The starting design was a 72-residue minibinder that laid its first strand alongside a strand of the target, a BppU N-terminal domain-containing protein from Pseudomonadota. All structures and binding outcomes described here were computed by a prediction model rather than measured.

Target sequence: MPAAKLKLKIEQGTTFRQSLDWKSNGEPVNLTGYTARMQMRNPIDSPIIIHELTTENGGITFSDVLTGKIELFITADNTSAFIFDSCVYDLEMVAPNTDVIRLLEGEITLSKEVTR

Starting binder: SDADRDAINAYLNSDEFTAEDEKKLDAILAELGGDLIILTDQDGNVERAVAVFNYAEDKKAIEEAMGVTLPH

A model of the two together, with the target as the first chain:
């Protein structure tokens, strides 16, 4: 299954939150035993990770495990420190059977602050 | 085709796409195979949706099931 292509926008200096619902073949996905991670890079082959969200670091949470509800979270302190104009990202889900599924991919744009 | 997928996703993000239409889409994805990712705001309102279908002819299946005519 190819990843869904999705552009995201981060407002520099603000808390980033994005709620996602994942359905597969018409049914909400049961996230029991899943983990997830999302890395941001610029360019895509850079050895440097701009920021990483994981289920382990609190950047990704499952707000309703039984119905496929996923929350993305980046603190305002982290977004205020971002300096890119745009970057690329993908979101990987790891199933309990260890299958890796790329759920989303795309570009993130940073809307830079004027007032400081 | 990429153009057909773009037309489908533009429909999904239009004012014409409702929660009742989402149920119809679930039935189509159950038949054809594919994923639906729904983006919601902090109040729980749908902001955007993205569908990933397994087959290139998804546009025609969507038009027939939803009772709409999508642009080329």
């Amino acid at each position: 299954m190819p990843a869904a292509k999705l552009k995201l926008k981060i407002e520099q200096g603000t808390t980033f939150r994005q709620s996602l619902d994942w359905k597969s073949n018409g049914e909400p996905v049961n996230l029991t035993g899943y983990t997830a991670r999302m890395q941001m890079r610029n360019p895509i082959d850079s050895p440097i990770i701009i920021h990483e969200l994981t289920t382990e670091n609190g950047g990704i949470t499952f707000s309703d495990v039984l119905t496929g509800k996923i929350e993305l979270f980046i603190t305002a302190d982290n977004t205020s420190a971002f300096i890119f104009d745009s970057c690329v990202y993908d979101l990987e889900m790891v199933a309990p059977n260890t299958d890796v599924i790329r759920l989303l991919e795309g570009e993130i744009t940073l809307s830079k602050e004027v007032t400081r | 085709s990429d153009a057909d997928r773009d037309a489908i996703n533009a429909y999904l993000n239009s004012d014409e796409f409702t929660a009742e239409d989402e149920k119809k889409l679930d039935a189509i994805l159950a038949e054809l195979g594919g994923d639906l990712i729904i983006l919601t705001d902090q109040d729980g309102n749908v902001e955007r949706a993205v569908a990933v279908f397994n087959y290139a002819e998804d546009k025609k299946a969507i038009e027939e099931a939803m009772g709409v005519t999508l642009p080329h």

The binder's Leu36, Ile38 and Thr40 made backbone hydrogen bonds with the target's Lys23, Asp21 and Ser19, respectively. Between them, binder Ile37 and Leu39 rested on a largely hydrophobic surface. The binder's second strand covered the target's N-terminal segment, while its second helix offered Glu22 and Asp26 as salt-bridge partners for target Lys23.

## Candidate 1: binder positions 37 and 50

Histidine in place of Ile37, with arginine in place of Val50, gave a poorer predicted binder. Histidine kept the contacts with target Trp22, Leu103 and Leu104 and added Ala4 and Leu20. Arginine traded valine's contact with target Ala4 for Leu6 and a hydrogen bond to the Lys5 backbone. The cost of putting polar groups on a greasy surface may have outweighed the added contacts.

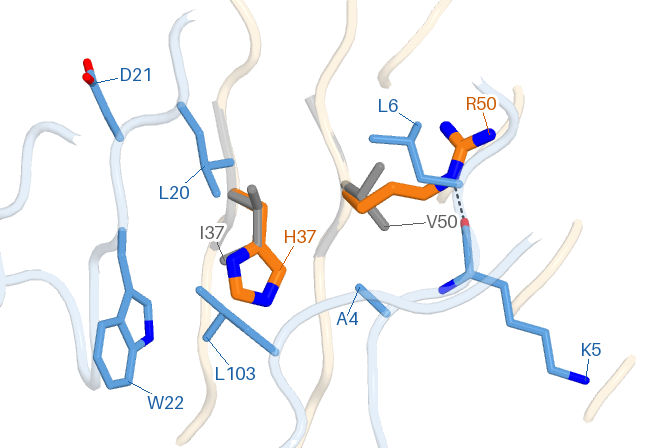
Histidine in place of Ile37 and arginine in place of Val50, with old side chains gray, new ones orange, and target residues including Ala4, Leu6 and Trp22 blue. Here and below, any dashes link polar atoms that lie close in one sampled model; the text follows the consensus of the predictions, so the two can differ.

## Candidate 2: binder positions 39 and 60

Aspartate in place of Leu39 and alanine in place of Lys60 were predicted to destabilize the complex. The leucine had nestled against target Leu6, Gln18 and Leu20, whereas the lysine had no consistent partner. This candidate could not be placed reliably, but a charge at a hydrophobic site is the likelier culprit.

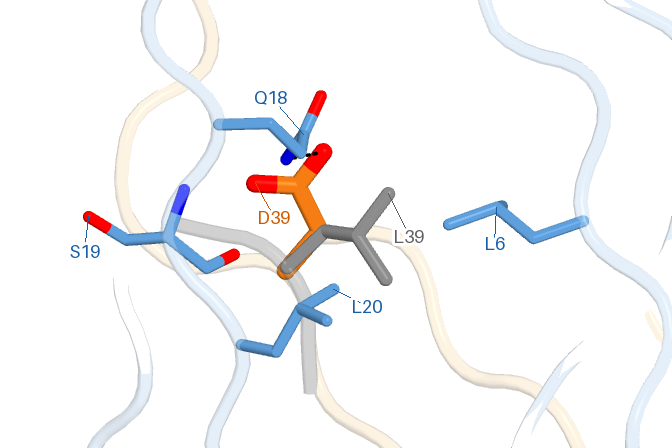
Aspartate in place of Leu39, with target Leu6, Gln18 and Leu20.

## Candidate 3: binder positions 35 and 47

Glutamate in place of Asp35 and asparagine in place of Glu47 were predicted to be tolerated, with no real gain, and were not kept. The longer acid preserved the contact with target Met1 and the hydrogen bonds to Trp22 and Ser24. Binder position 47 gave up only a glancing touch on target Gln18.

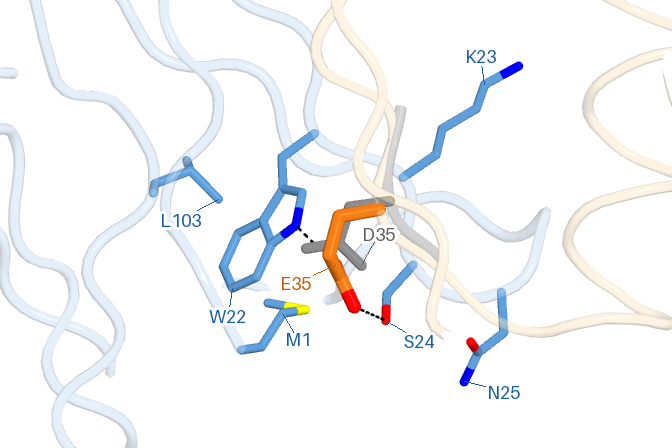
Glutamate in place of Asp35, near target Met1, Trp22 and Ser24.

## Candidate 4: binder positions 33 and 34

With glutamine in place of Gly33 and histidine in place of Gly34, the design was predicted to bind far more weakly. Binder Gly34 had hydrogen-bonded through its backbone to target Asn25, which its neighbour only grazed. Glycine allows turns that other residues resist, so the loop may have been strained, though no dependable structure emerged to show it.

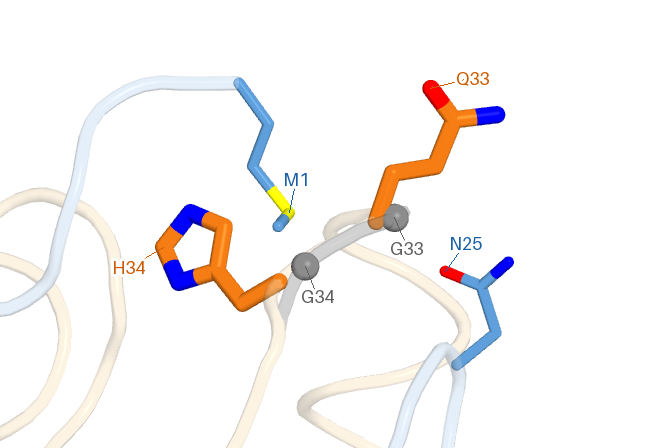
Glutamine in place of Gly33 and histidine in place of Gly34, beside target Met1 and Asn25.

## Candidate 5: binder positions 35 and 36

Glutamine in place of Asp35 and arginine in place of Leu36 were predicted to stabilize the complex, making this the best design so far. Glutamine still touched target Met1 and hydrogen-bonded to Trp22, but lost Ser24 in this model. Arginine kept the backbone pairing with target Lys23 while bringing a like charge close to it. The contacts do not explain the gain, and neither swap was tested alone.

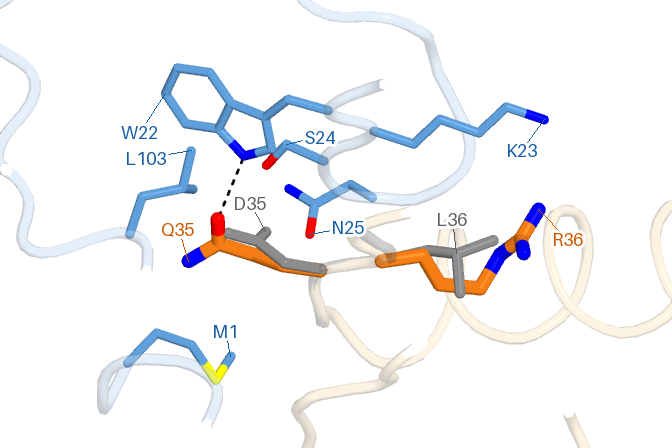
Glutamine in place of Asp35 and arginine in place of Leu36, with target Met1, Trp22 and Lys23.

## Candidate 6: binder positions 26 and 48

Serine in place of Asp26, paired with leucine in place of Arg48, was far inferior to candidate 5 by the score. The aspartate had formed a salt bridge with target Lys23, and the arginine had lain against target Leu6 and hydrogen-bonded to the Lys7 backbone. Neither replacement can reproduce its predecessor's polar interaction, which may be why the binder's placement became uncertain.

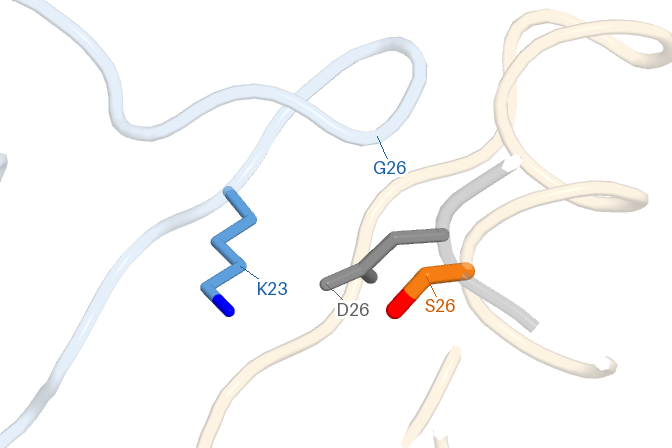
Serine in place of Asp26, near target Lys23 and Gly26.

## Candidate 7: binder positions 29 and 34

Arginine in place of Leu29 and tyrosine in place of Gly34 were predicted to be severely damaging. The leucine had only brushed target Asn25 and Gly26, while the glycine had hydrogen-bonded to that asparagine. The new contacts could not be trusted, but a bulky side chain in the glycine loop was again a plausible cause.

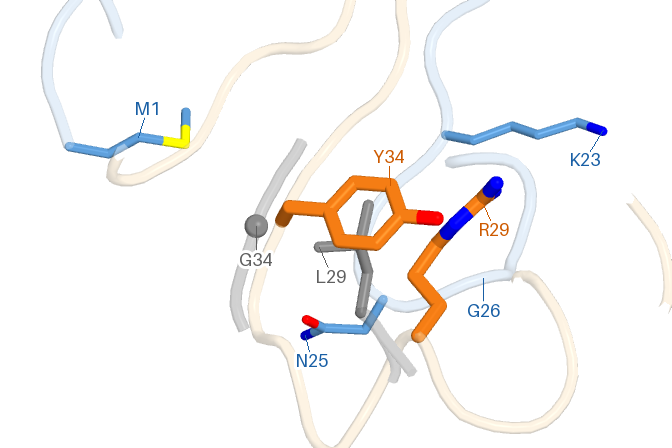
Arginine in place of Leu29 and tyrosine in place of Gly34, with target Asn25 and Gly26.

## Candidate 8: binder positions 37 and 47

Leucine in place of Ile37 and alanine in place of Glu47 made a much poorer predicted binder. Leucine still met target Trp22, Leu103 and Leu104, but missed Leu20, which isoleucine reached in the best design so far. Alanine lost a marginal contact with target Gln18. Isoleucine's β-branched shape may suit the strand better, although these small changes hardly account for so large a drop.

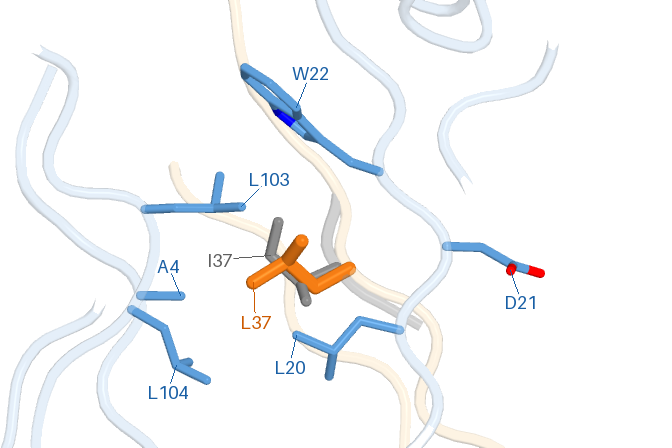
Leucine in place of Ile37, among target Leu20, Trp22, Leu103 and Leu104.

## Candidate 9: binder positions 36 and 52

A design with glycine in place of Arg36 and proline in place of Val52 was predicted to bind more weakly. Glycine retained only the backbone bond to target Lys23. Valine had covered target Met1, Pro2 and Ala4, of which proline just skimmed Pro2. Both replacements are also poor strand formers, which may have compounded the lost packing.

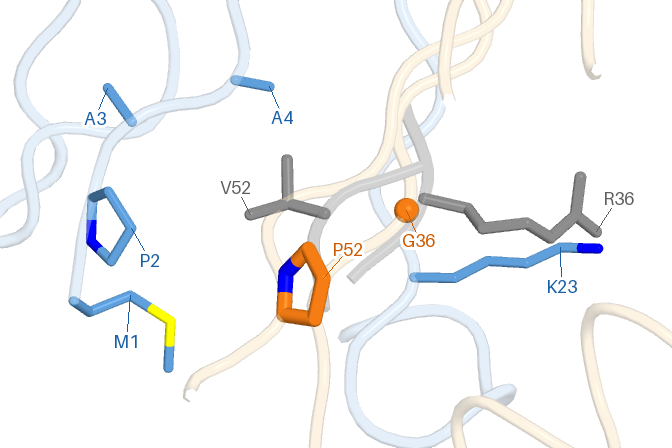
Glycine in place of Arg36 and proline in place of Val52, with target Pro2, Ala4 and Lys23.

## Candidate 10: binder positions 5 and 47

Proline in place of Arg5 and isoleucine in place of Glu47 were predicted to be advantageous, and both were carried forward in the best design so far. The arginine had sat against target Lys5, whereas proline made no lasting contact, so relief of charge repulsion is a reasonable guess. Isoleucine, like glutamate, scarcely reached target Gln18. The gain came despite losing the salt bridge between binder Glu22 and target Lys23.

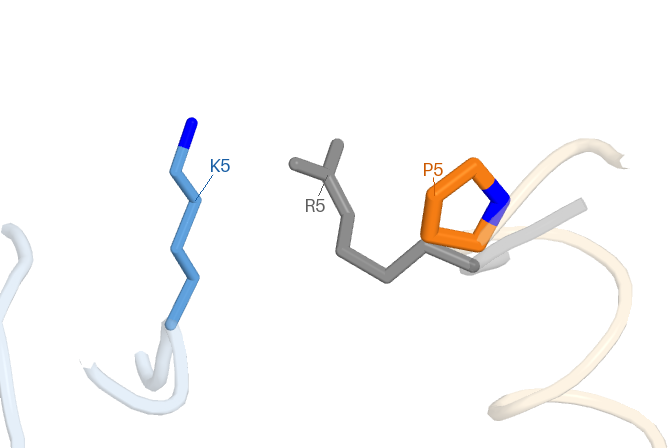
Proline in place of Arg5, with target Lys5.

## Candidate 11: binder positions 37 and 52

Phenylalanine in place of Ile37, with alanine in place of Val52, was inferior to candidate 10 by the score. The ring gained target Ala4 but lost Leu20, and alanine fell short of target Met1. Binder Ile38 also stopped packing against target Asp21 and Lys23, suggesting that the larger ring nudged the strand.

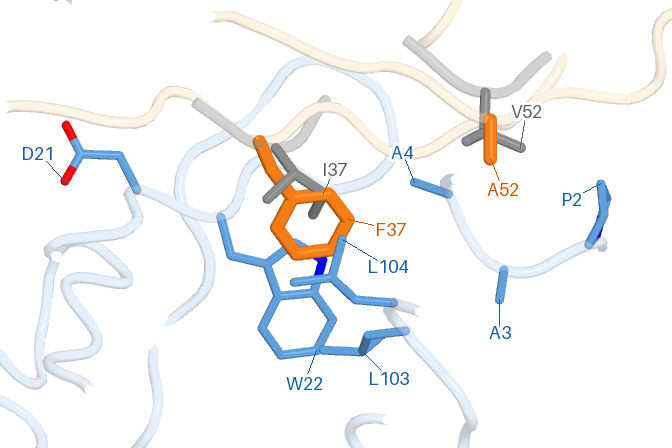
Phenylalanine in place of Ile37 and alanine in place of Val52, near target Pro2, Ala4 and Trp22.

## Candidate 12: binder positions 37 and 48

Combining phenylalanine in place of Ile37 with tyrosine in place of Arg48 was predicted to destabilize the complex. Tyrosine preserved the contact with target Leu6. Phenylalanine again exchanged target Leu20 for Ala4, and binder Ile38 again lost its packing. The contact changes clustered around the phenylalanine, but either swap could have contributed.

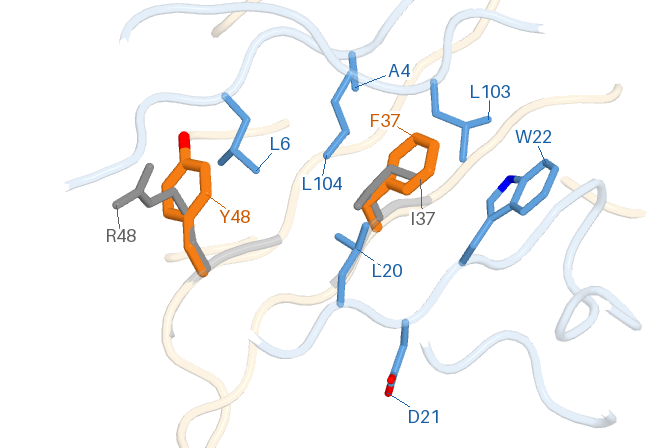
Phenylalanine in place of Ile37 and tyrosine in place of Arg48, with target Leu6, Leu20 and Trp22.

## Candidate 13: binder positions 36 and 52

Leucine in place of Arg36 and alanine in place of Val52 yielded a poorer predicted binder. Restoring leucine removed the like charge beside target Lys23, and binder Glu22 regained its salt bridge. However, alanine touched only target Ala4, binder Ile37 lost target Trp22, and binder Ile38 lost its packing. The looser fit apparently outweighed the better charge pairing.

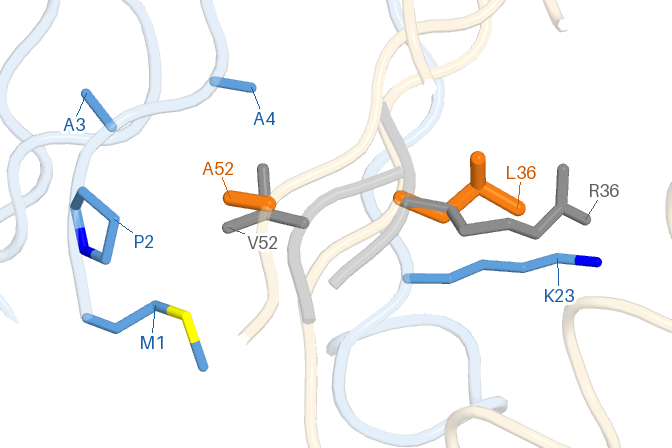
Leucine in place of Arg36 and alanine in place of Val52, with target Met1, Ala4 and Lys23.

## Candidate 14: binder positions 47 and 52

Glutamine in place of Ile47 and alanine in place of Val52 were predicted to be damaging. Glutamine made new contacts, reaching target Leu6 and hydrogen-bonding to the Lys7 backbone, but alanine only grazed target Met1 and Pro2. Every candidate lacking this valine had fallen behind, which suggests its coverage mattered, although it was never swapped alone.

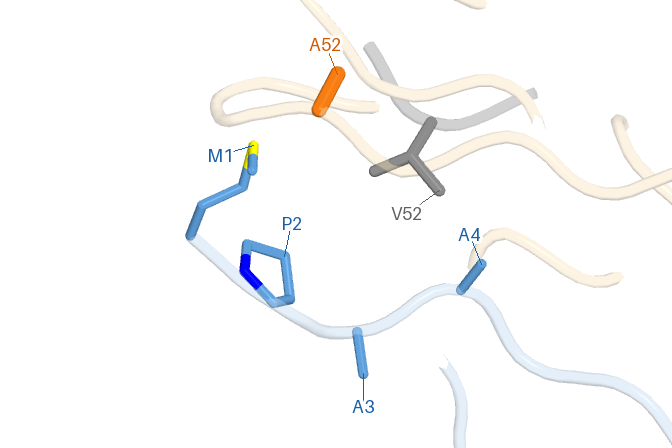
Alanine in place of Val52, beside target Met1, Pro2 and Ala4.

## Candidate 15: binder positions 37 and 49

With phenylalanine in place of Ile37 and valine in place of Ala49, the design was predicted to bind about as tightly as candidate 10, which stayed the best design so far. The ring once more traded target Leu20 for Ala4, and neither residue at binder position 49 engaged the target consistently. A new hydrogen bond from binder Arg36 to the backbone of target Asp21 may have offset packing lost at binder Ile38.

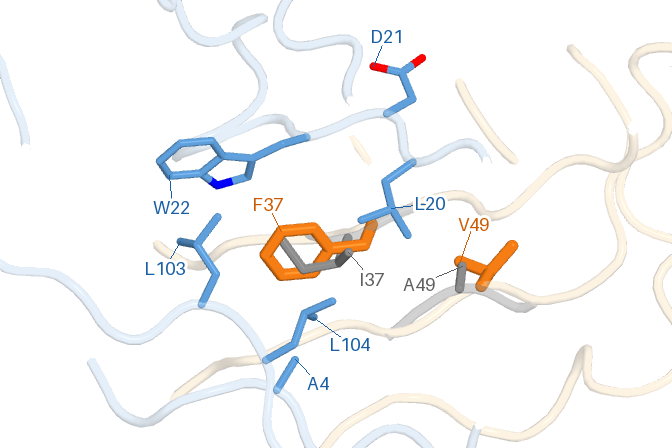
Phenylalanine in place of Ile37 and valine in place of Ala49, with target Ala4, Leu20 and Trp22.

## Candidate 16: binder positions 5 and 37

Arginine in place of Pro5, together with phenylalanine in place of Ile37, was inferior by the score. Here the ring reached target Ala4 without giving up Leu20, although binder Ile38 lost target Lys23. Arginine returned to its spot against target Lys5, consistent with a penalty for pairing these positive charges.

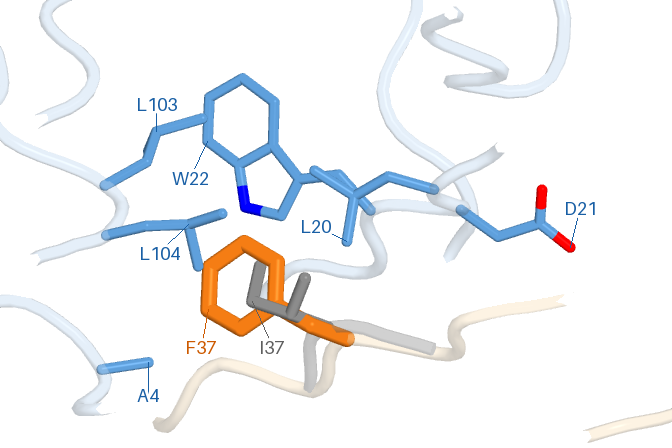
Phenylalanine in place of Ile37, among target Ala4, Leu20 and Trp22.

## Candidate 17: binder positions 31 and 37

Lysine in place of Glu31 and phenylalanine in place of Ile37 gave a design predicted to bind more weakly. Binder position 31 had no regular target partner before or after, and the ring kept all of isoleucine's contacts while adding target Ala4. The contacts leave this result unexplained.

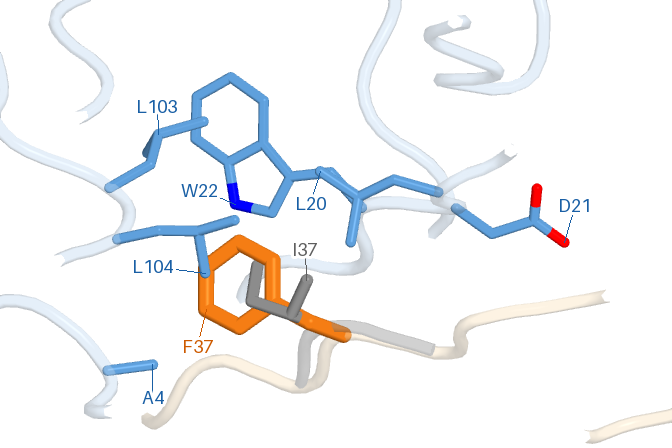
Phenylalanine in place of Ile37, with target Trp22, Leu103 and Leu104.

## Candidate 18: binder positions 35 and 40

Lysine in place of Gln35 and aspartate in place of Thr40 were predicted to destabilize the complex greatly. In the best design so far, the glutamine hydrogen-bonded to target Trp22 and Ser24, and the threonine's backbone to target Gln18 and Ser19. No reliable arrangement was found for this candidate. A charged lysine side chain cannot accept hydrogen bonds and aspartate suits strands poorly, so both ends of the pairing may have suffered.

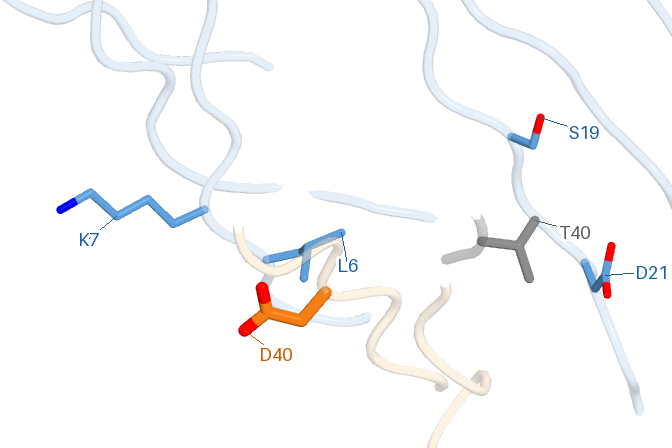
Aspartate in place of Thr40, laid onto the earlier design's pose, with target Leu6, Lys7, Ser19 and Asp21.

## Candidate 19: binder positions 26 and 34

Lysine in place of Asp26 and glutamine in place of Gly34 produced a far poorer predicted binder. The first swap reversed the charge that had paired with target Lys23, and the second removed the glycine bonded to target Asn25. The new geometry was uncertain, but repulsion and loop strain would both fit the earlier results at these positions.

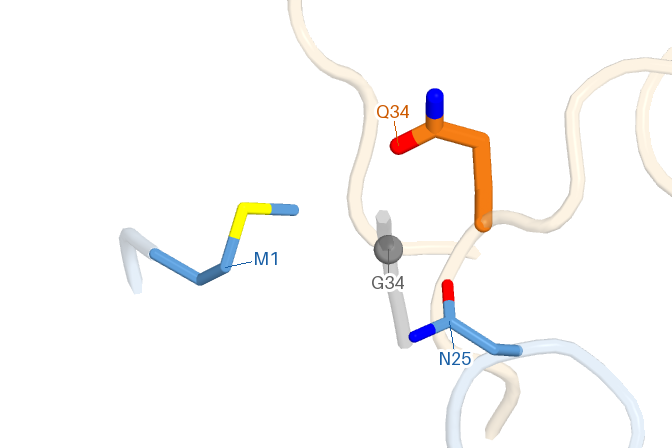
Glutamine in place of Gly34, near target Met1 and Asn25.

## The final design and what the predictions favor

Candidate 10 was the overall best, a far better predicted binder than the start, with a confidently modelled interface. It carried proline in place of Arg5, glutamine in place of Asp35, arginine in place of Leu36 and isoleucine in place of Glu47.

Final binder: SDADPDAINAYLNSDEFTAEDEKKLDAILAELGGQRIILTDQDGNVIRAVAVFNYAEDKKAIEEAMGVTLPH

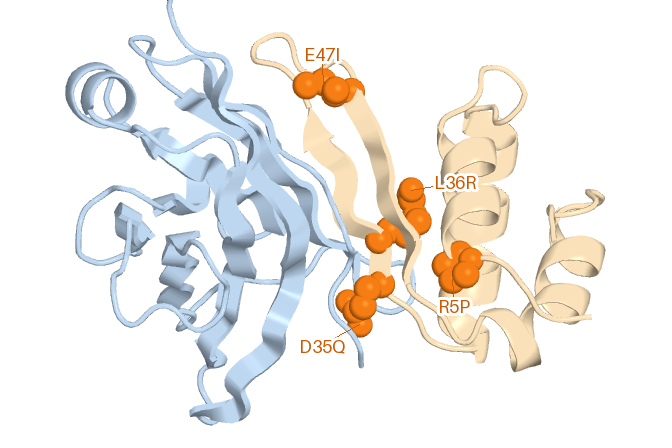
The final complex, with the target pale blue, the binder pale orange, and side chains that differ from the start as orange spheres.

The predictions favored a binder strand, at positions 35 to 40, paired with the target strand running from Gln18 to Ser24. Binder position 35 suited a hydrogen-bond acceptor such as glutamine, which did best alongside Arg36. The hydrophobic core called for binder Ile37 against target Leu20, Trp22, Leu103 and Leu104, and binder Leu39 against target Leu6 and Leu20. Around it, binder Val50 and Val52 covered the target's N-terminus, binder Gly34 met target Asn25, and an acid at binder position 26 paired with target Lys23.

Because swaps came in pairs, individual preferences remain inferences. On the binder, the predictions argued against replacing Gly34 or Asp26, putting polar groups in the core, introducing poor strand formers, using alanine at position 52, or keeping a positive charge at position 5. At binder position 37, they favored isoleucine over leucine or histidine, and phenylalanine at best broke even, even though it sometimes touched more of the target.